A tyrosine one residue short of the C-terminus marks the edge of the site on this target, a GFA family protein from an unclassified Novosphingobium. Beyond it lie strands bearing leucines and more tyrosines, flanked by loops. The partner is a helical minibinder of 63 residues. All structures here are computed, and each outcome reflects a prediction about the interface rather than a measured affinity.

The target sequence is: MATARCSCGQLSLEVEGEPVLNALCHCSDCRRRTGSAFGWQAYFLEAQVSPPSGQSKARSVPVAEPQTRHFCTECGTTLWWTQGLGPGLIGVPGGAFEANALEEPNASYRDENRCSWLSIPGGWTVYP

The starting binder is: SERAEQLFKALDLSVFSEEDRKEILEILKNRDKKKLRKFMKRHPEDPDHFPFIIYYVDQSSNN

The binder's first helix rests on target Leu45 and Leu89, while its fourth runs across target Leu21, Tyr43, Asn106, Tyr109 and Tyr127. Each mutant is made from the best design so far and compared with it.

The binder swaps p.His49Asn, p.Phe52Leu and p.Asp58Phe together rank lower. Originally, His49 hydrogen-bonds to the backbone of target Ala64, Phe52 packs against target Leu21, Tyr43, Gln83 and Leu89, and Asp58 hydrogen-bonds to target Tyr127. These fourth-helix positions all change at once, and the mutant cannot be placed reliably, so no single swap can be blamed.

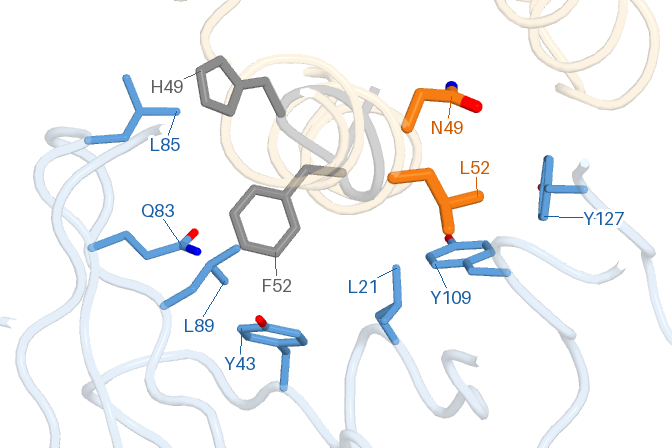
The swaps p.Phe52Leu and p.His49Asn near target Leu21, Tyr43 and Leu89, with old side chains gray, new ones orange and target residues blue. Here and below, any dashes link polar atoms that lie close in one sampled model; the text counts only contacts that most of the models share.

With p.Gln59Arg, in the loop after the fourth helix, the design ranks far higher. Glutamine hydrogen-bonds to target Asn106, whereas arginine lies against that residue and bonds to target Thr125, probably thanks to its longer reach. The pose also shifts, letting binder Arg3 bond to the backbone of target Glu18 and bringing binder Asp12 and His49 against target Leu85. The swap is carried forward.

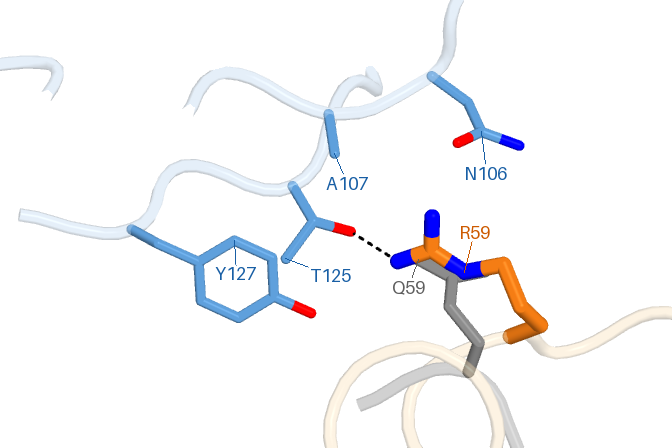
The swap p.Gln59Arg beside target Asn106, Ala107, Thr125 and Tyr127.

The first-helix swap p.Leu7Phe is predicted to be strongly deleterious. Leucine sits against target Leu89, but phenylalanine finds no stable contact. The binder moves, and its Arg3 and Gln6 lose their hold on the target, suggesting that the ring is too bulky for the original arrangement.

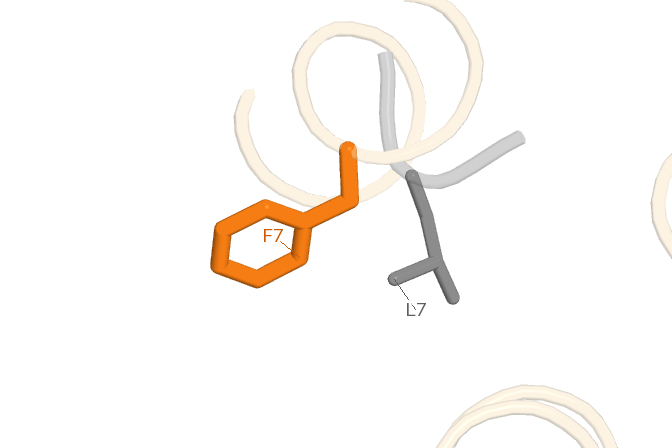
The swap p.Leu7Phe, with the old binder overlaid on the new pose and no target residue close enough to draw.

Reversing a charge in the same helix with p.Arg3Glu gives a mutant that ranks far worse. Arginine touches target Val20 and donates a hydrogen bond to the backbone of target Glu18. Glutamate cannot donate that bond, may be repelled by the acidic neighbor, and keeps no lasting contact. Binder Arg59 also loses its partners.

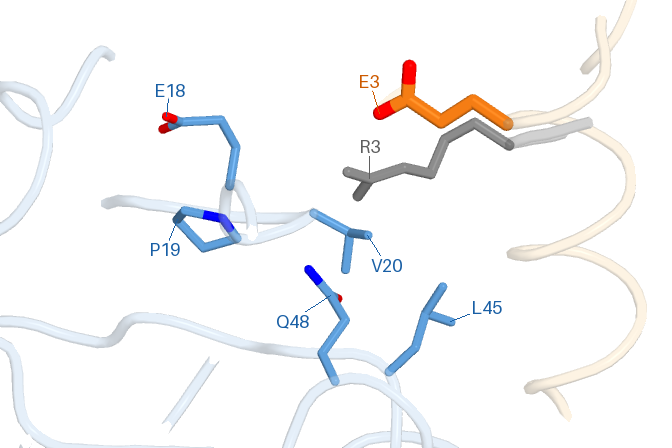
The swap p.Arg3Glu near target Glu18, Pro19 and Val20.

A mutant combining p.Asp12Trp, p.Phe52Tyr and p.Arg59Leu is expected to be a much weaker binder. The swaps add bulk where Asp12 meets the target loop at Leu85 and Pro87, put a hydroxyl into the largely nonpolar surroundings of Phe52, and remove the group that bonds to target Thr125. Any of these could matter, and no dependable pose emerges to distinguish them.

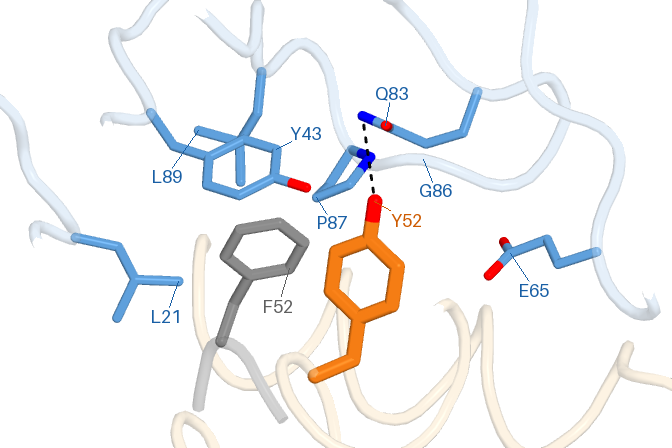
The swap p.Phe52Tyr among target Leu21, Tyr43, Gln83 and Leu89.

In the fourth helix, p.Tyr55Ile ranks lower. Tyrosine spreads over target Val20, Leu21, Asn106, Ala107 and Tyr109, hydrogen-bonding to Asn106 and the backbone of target Asn22. Isoleucine touches only Leu21 and Ala107, so it appears to be a poor substitute for a side chain that offers both a broad face and a polar tip.

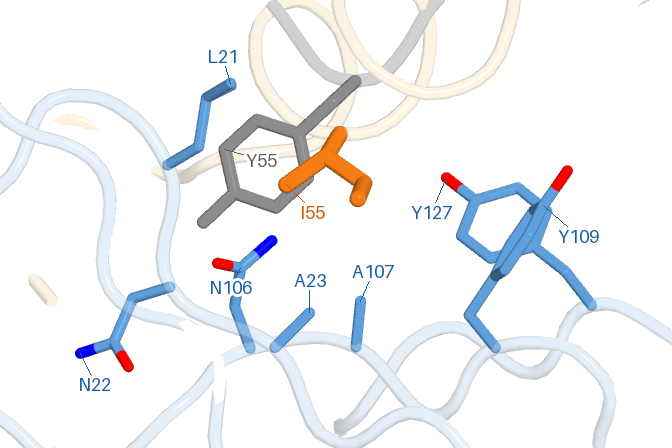
The swap p.Tyr55Ile near target Leu21, Asn22, Asn106 and Ala107.

One position earlier, p.Ile54Ser is predicted to be beneficial. Serine keeps isoleucine's contact with target Tyr127, and its backbone now hydrogen-bonds to that residue. Binder Pro51 gains a backbone bond to target Tyr109, and binder Arg3 bonds to the backbone of target Pro19. A smaller side chain may let the helix settle closer. This swap joins p.Gln59Arg in the best design so far.

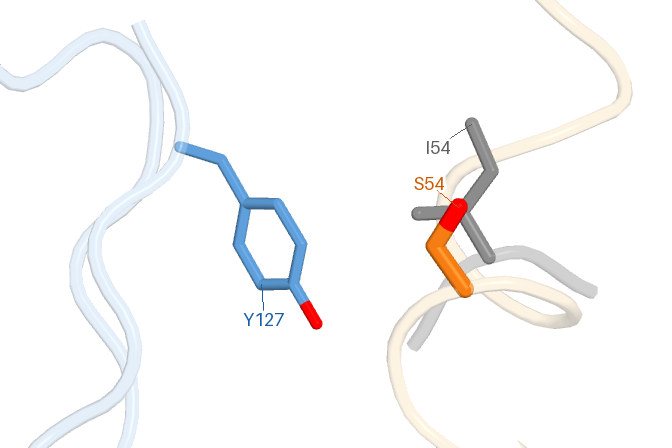
The swap p.Ile54Ser beside target Tyr127.

The swap p.Lys22Glu, in the binder's second helix, ranks far lower. Neither side chain makes a stable contact with the target, so local contacts do not explain the result. Elsewhere, binder Arg3 trades its bonds to the target backbone for a salt bridge with target Glu103, and binder Ala10 loses its backbone bond to target Gly88.

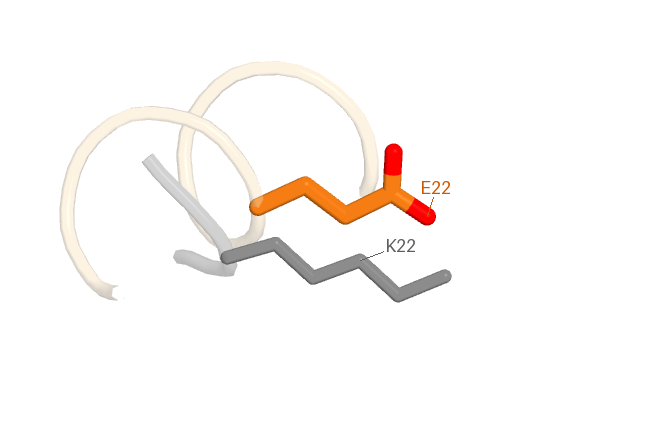
The swap p.Lys22Glu, with the old binder overlaid on the new pose and no target residue near enough to show.

Together, p.Met40Arg, p.Ser54Asp and p.Arg59Gln are predicted to be neutral and are not kept. Position 40, in the third helix, stays off the interface, Asp54 meets target Tyr127 as serine does, and Gln59 bonds to target Asn106 again. Giving up arginine might have been expected to cost more. The other swaps may compensate, or arginine may matter less once Ile54 is gone.

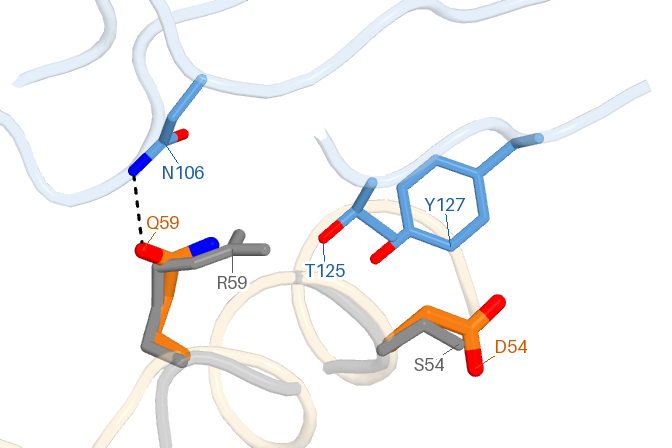
The swaps p.Arg59Gln and p.Ser54Asp near target Asn106, Thr125 and Tyr127.

The mutant carrying p.Ala10Leu, p.Asp12Phe and p.Pro51Phe is predicted to bind much more weakly. Each original residue approaches closely enough to bond through its backbone: Ala10 to target Gly88, Asp12 to target Leu85 and Pro51 to target Tyr109. All the replacements are larger, so crowding is a plausible cause, although no reliable pose is available to show it.

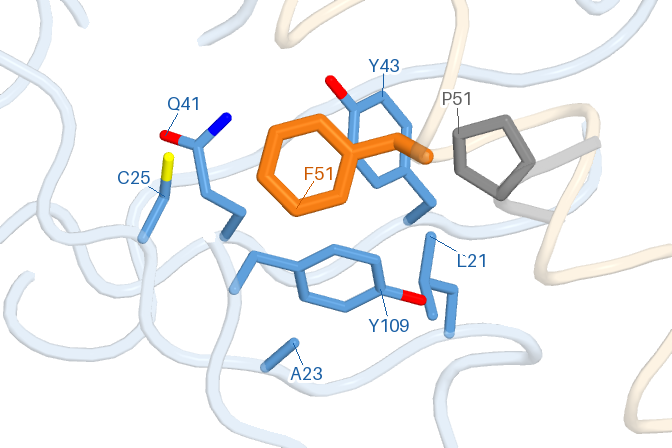
The swap p.Pro51Phe near target Leu21, Tyr43 and Tyr109.

With p.Tyr55Leu, the design ranks worse. Leucine touches target Leu21 and Ala23 but supplies none of tyrosine's hydrogen bonds, and binder Arg3 and Pro51 lose bonds too. As with isoleucine, hydrophobic character alone seems insufficient.

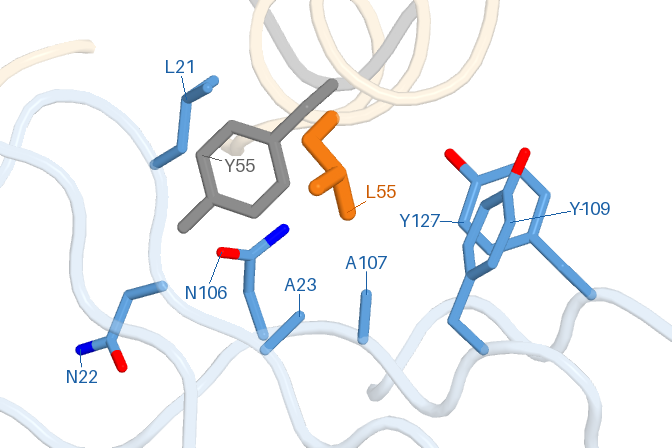
The swap p.Tyr55Leu near target Leu21, Asn22, Ala23 and Asn106.

Removing only the hydroxyl, through p.Tyr55Phe, is predicted to be strongly deleterious. The ring still lies against target Val20, Leu21 and Asn106, but the hydrogen bonds to target Asn22 and Asn106 disappear. Every replacement tried here lacks that hydroxyl, which points to its importance. The contacts do not explain why phenylalanine fares worse than the aliphatic residues.

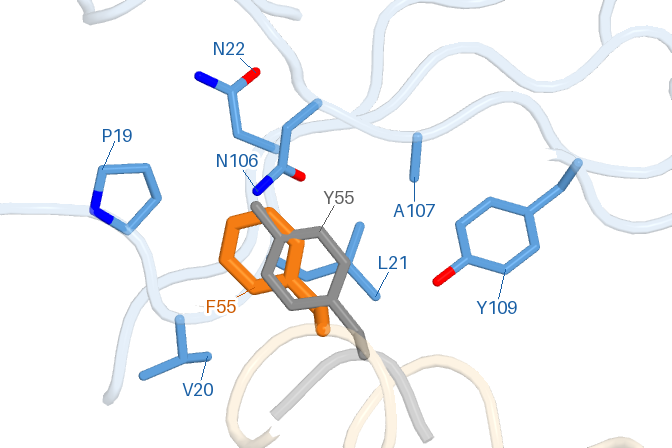
The swap p.Tyr55Phe near target Val20, Leu21, Asn22 and Asn106.

At the end of the first helix, p.Ala10Val ranks lower. Valine retains alanine's contacts with target Gly88 and Leu89 and also reaches target Leu45. However, binder Leu7 leaves Leu89, and binder Arg3 loses its bonds to the target backbone. The branched side chain may gain its extra contact by nudging the helix out of place.

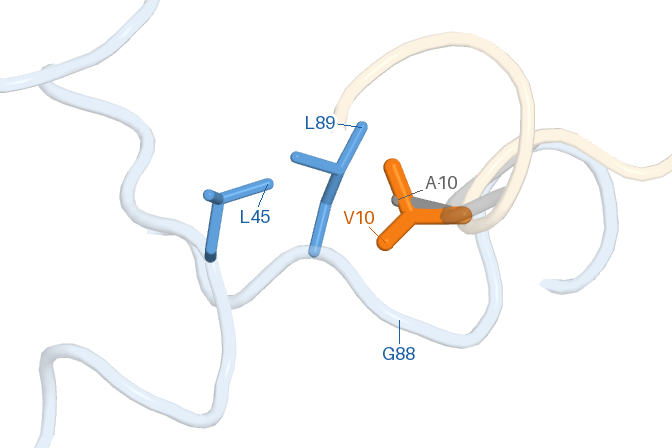
The swap p.Ala10Val beside target Leu45, Gly88 and Leu89.

Combining p.Gln6Asn, p.Ala10Val and p.Arg59Glu yields a mutant that ranks far worse. Besides the valine, already unfavorable alone, it shortens the side chain resting on target Leu45 and reverses the charge beside target Asn106 and Thr125. Its placement is too uncertain to apportion the loss.

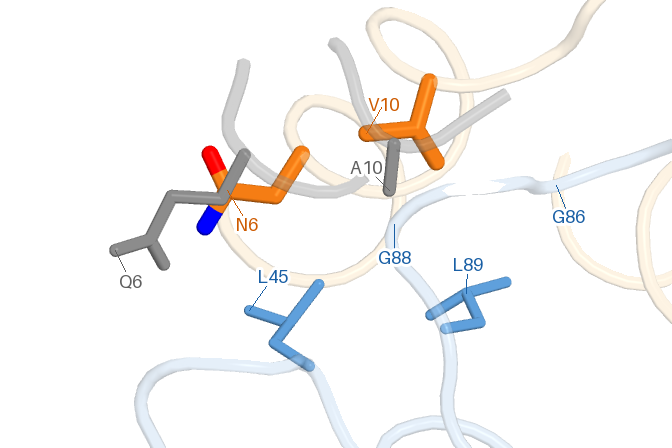
The swaps p.Ala10Val and p.Gln6Asn near target Leu45, Gly88 and Leu89.

On its own, p.Phe52Leu is expected to make a much weaker binder. Phenylalanine spans target Leu21, Tyr43 and Leu89, and with leucine there is no convincing pose. The broad nonpolar ring probably anchors the helix. This fits the earlier mutants with leucine or tyrosine here, though both carried other swaps.

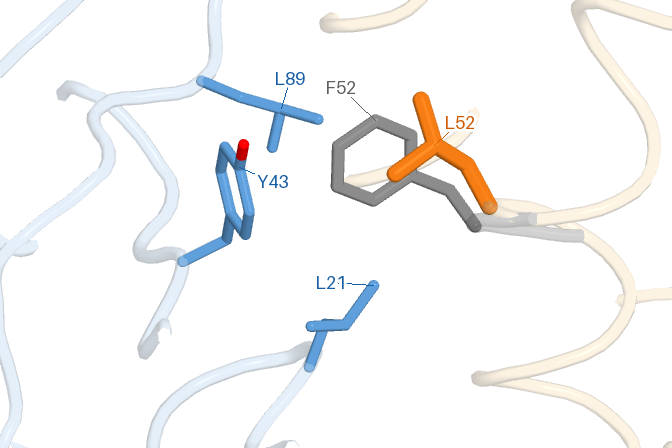
The swap p.Phe52Leu among target Leu21, Tyr43 and Leu89.

The first-helix swap p.Gln6Ile ranks far lower. Both side chains rest on target Leu45, which might seem to suit isoleucine, yet binder Arg3 loses its bonds to the backbone of target Glu18 and Pro19. Branching close to the main chain may disturb how the helix sits, though the contacts only partly account for so large an effect.

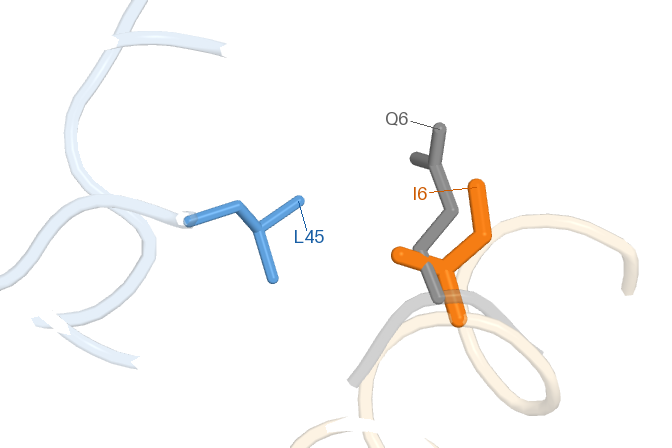
The swap p.Gln6Ile beside target Leu45.

The swaps p.Lys38Glu, p.Glu45Asp and p.Asp46Lys together rank higher and are retained. They lie in the binder's third helix and the following loop, and none makes a lasting target contact before or after. They rearrange charges without altering the net charge, but the contacts do not explain the gain, and no one swap can take the credit.

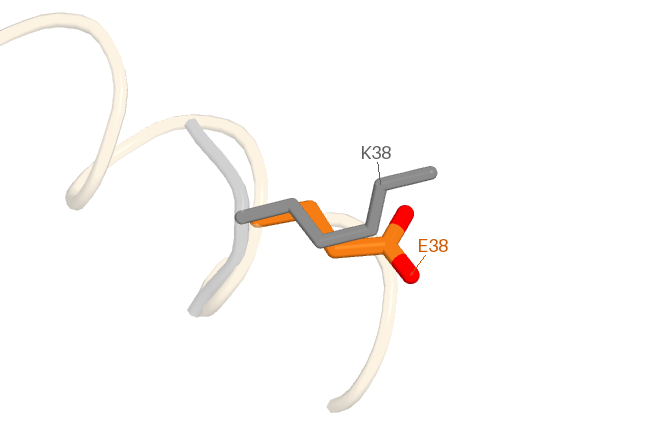
The swap p.Lys38Glu, with no target residue close enough to draw.

This mutant is the best design overall, carrying p.Lys38Glu, p.Glu45Asp, p.Asp46Lys, p.Ile54Ser and p.Gln59Arg. It ranks far above the start, and its interface is predicted with confidence.

Its sequence is: SERAEQLFKALDLSVFSEEDRKEILEILKNRDKKKLREFMKRHPDKPDHFPFISYYVDRSSNN

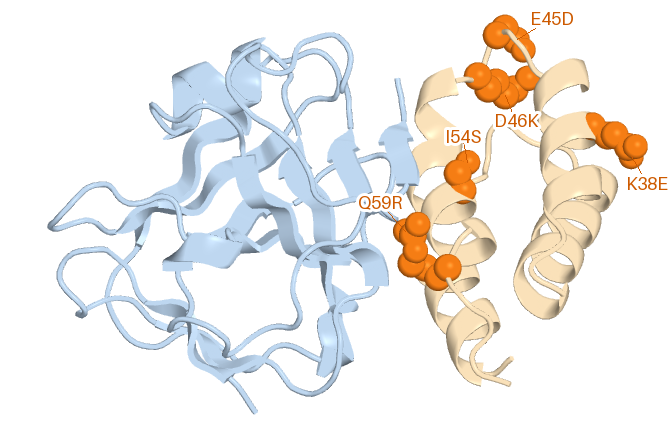
The final complex, with the target pale blue, the binder pale orange and side chains that differ from the start as orange spheres.

The predictions favor an interface built on two aromatic residues of the binder: Phe52 against target Leu21, Tyr43 and Leu89, and Tyr55 with its hydroxyl available to target Asn22 and Asn106. Beside them, they prefer serine to isoleucine at position 54, facing target Tyr127, and arginine at 59, reaching target Thr125, although aspartate and glutamine at these positions are tolerated in one combination. In the binder's first helix, they favor Arg3 as a donor to the backbone of target Glu18, Gln6 on target Leu45, Leu7 on target Leu89 and a small Ala10 beside target Gly88. They disfavor added bulk or branching along that face, glutamate at binder positions 3 and 22, a smaller side chain at 52 and loss of the hydroxyl at 55.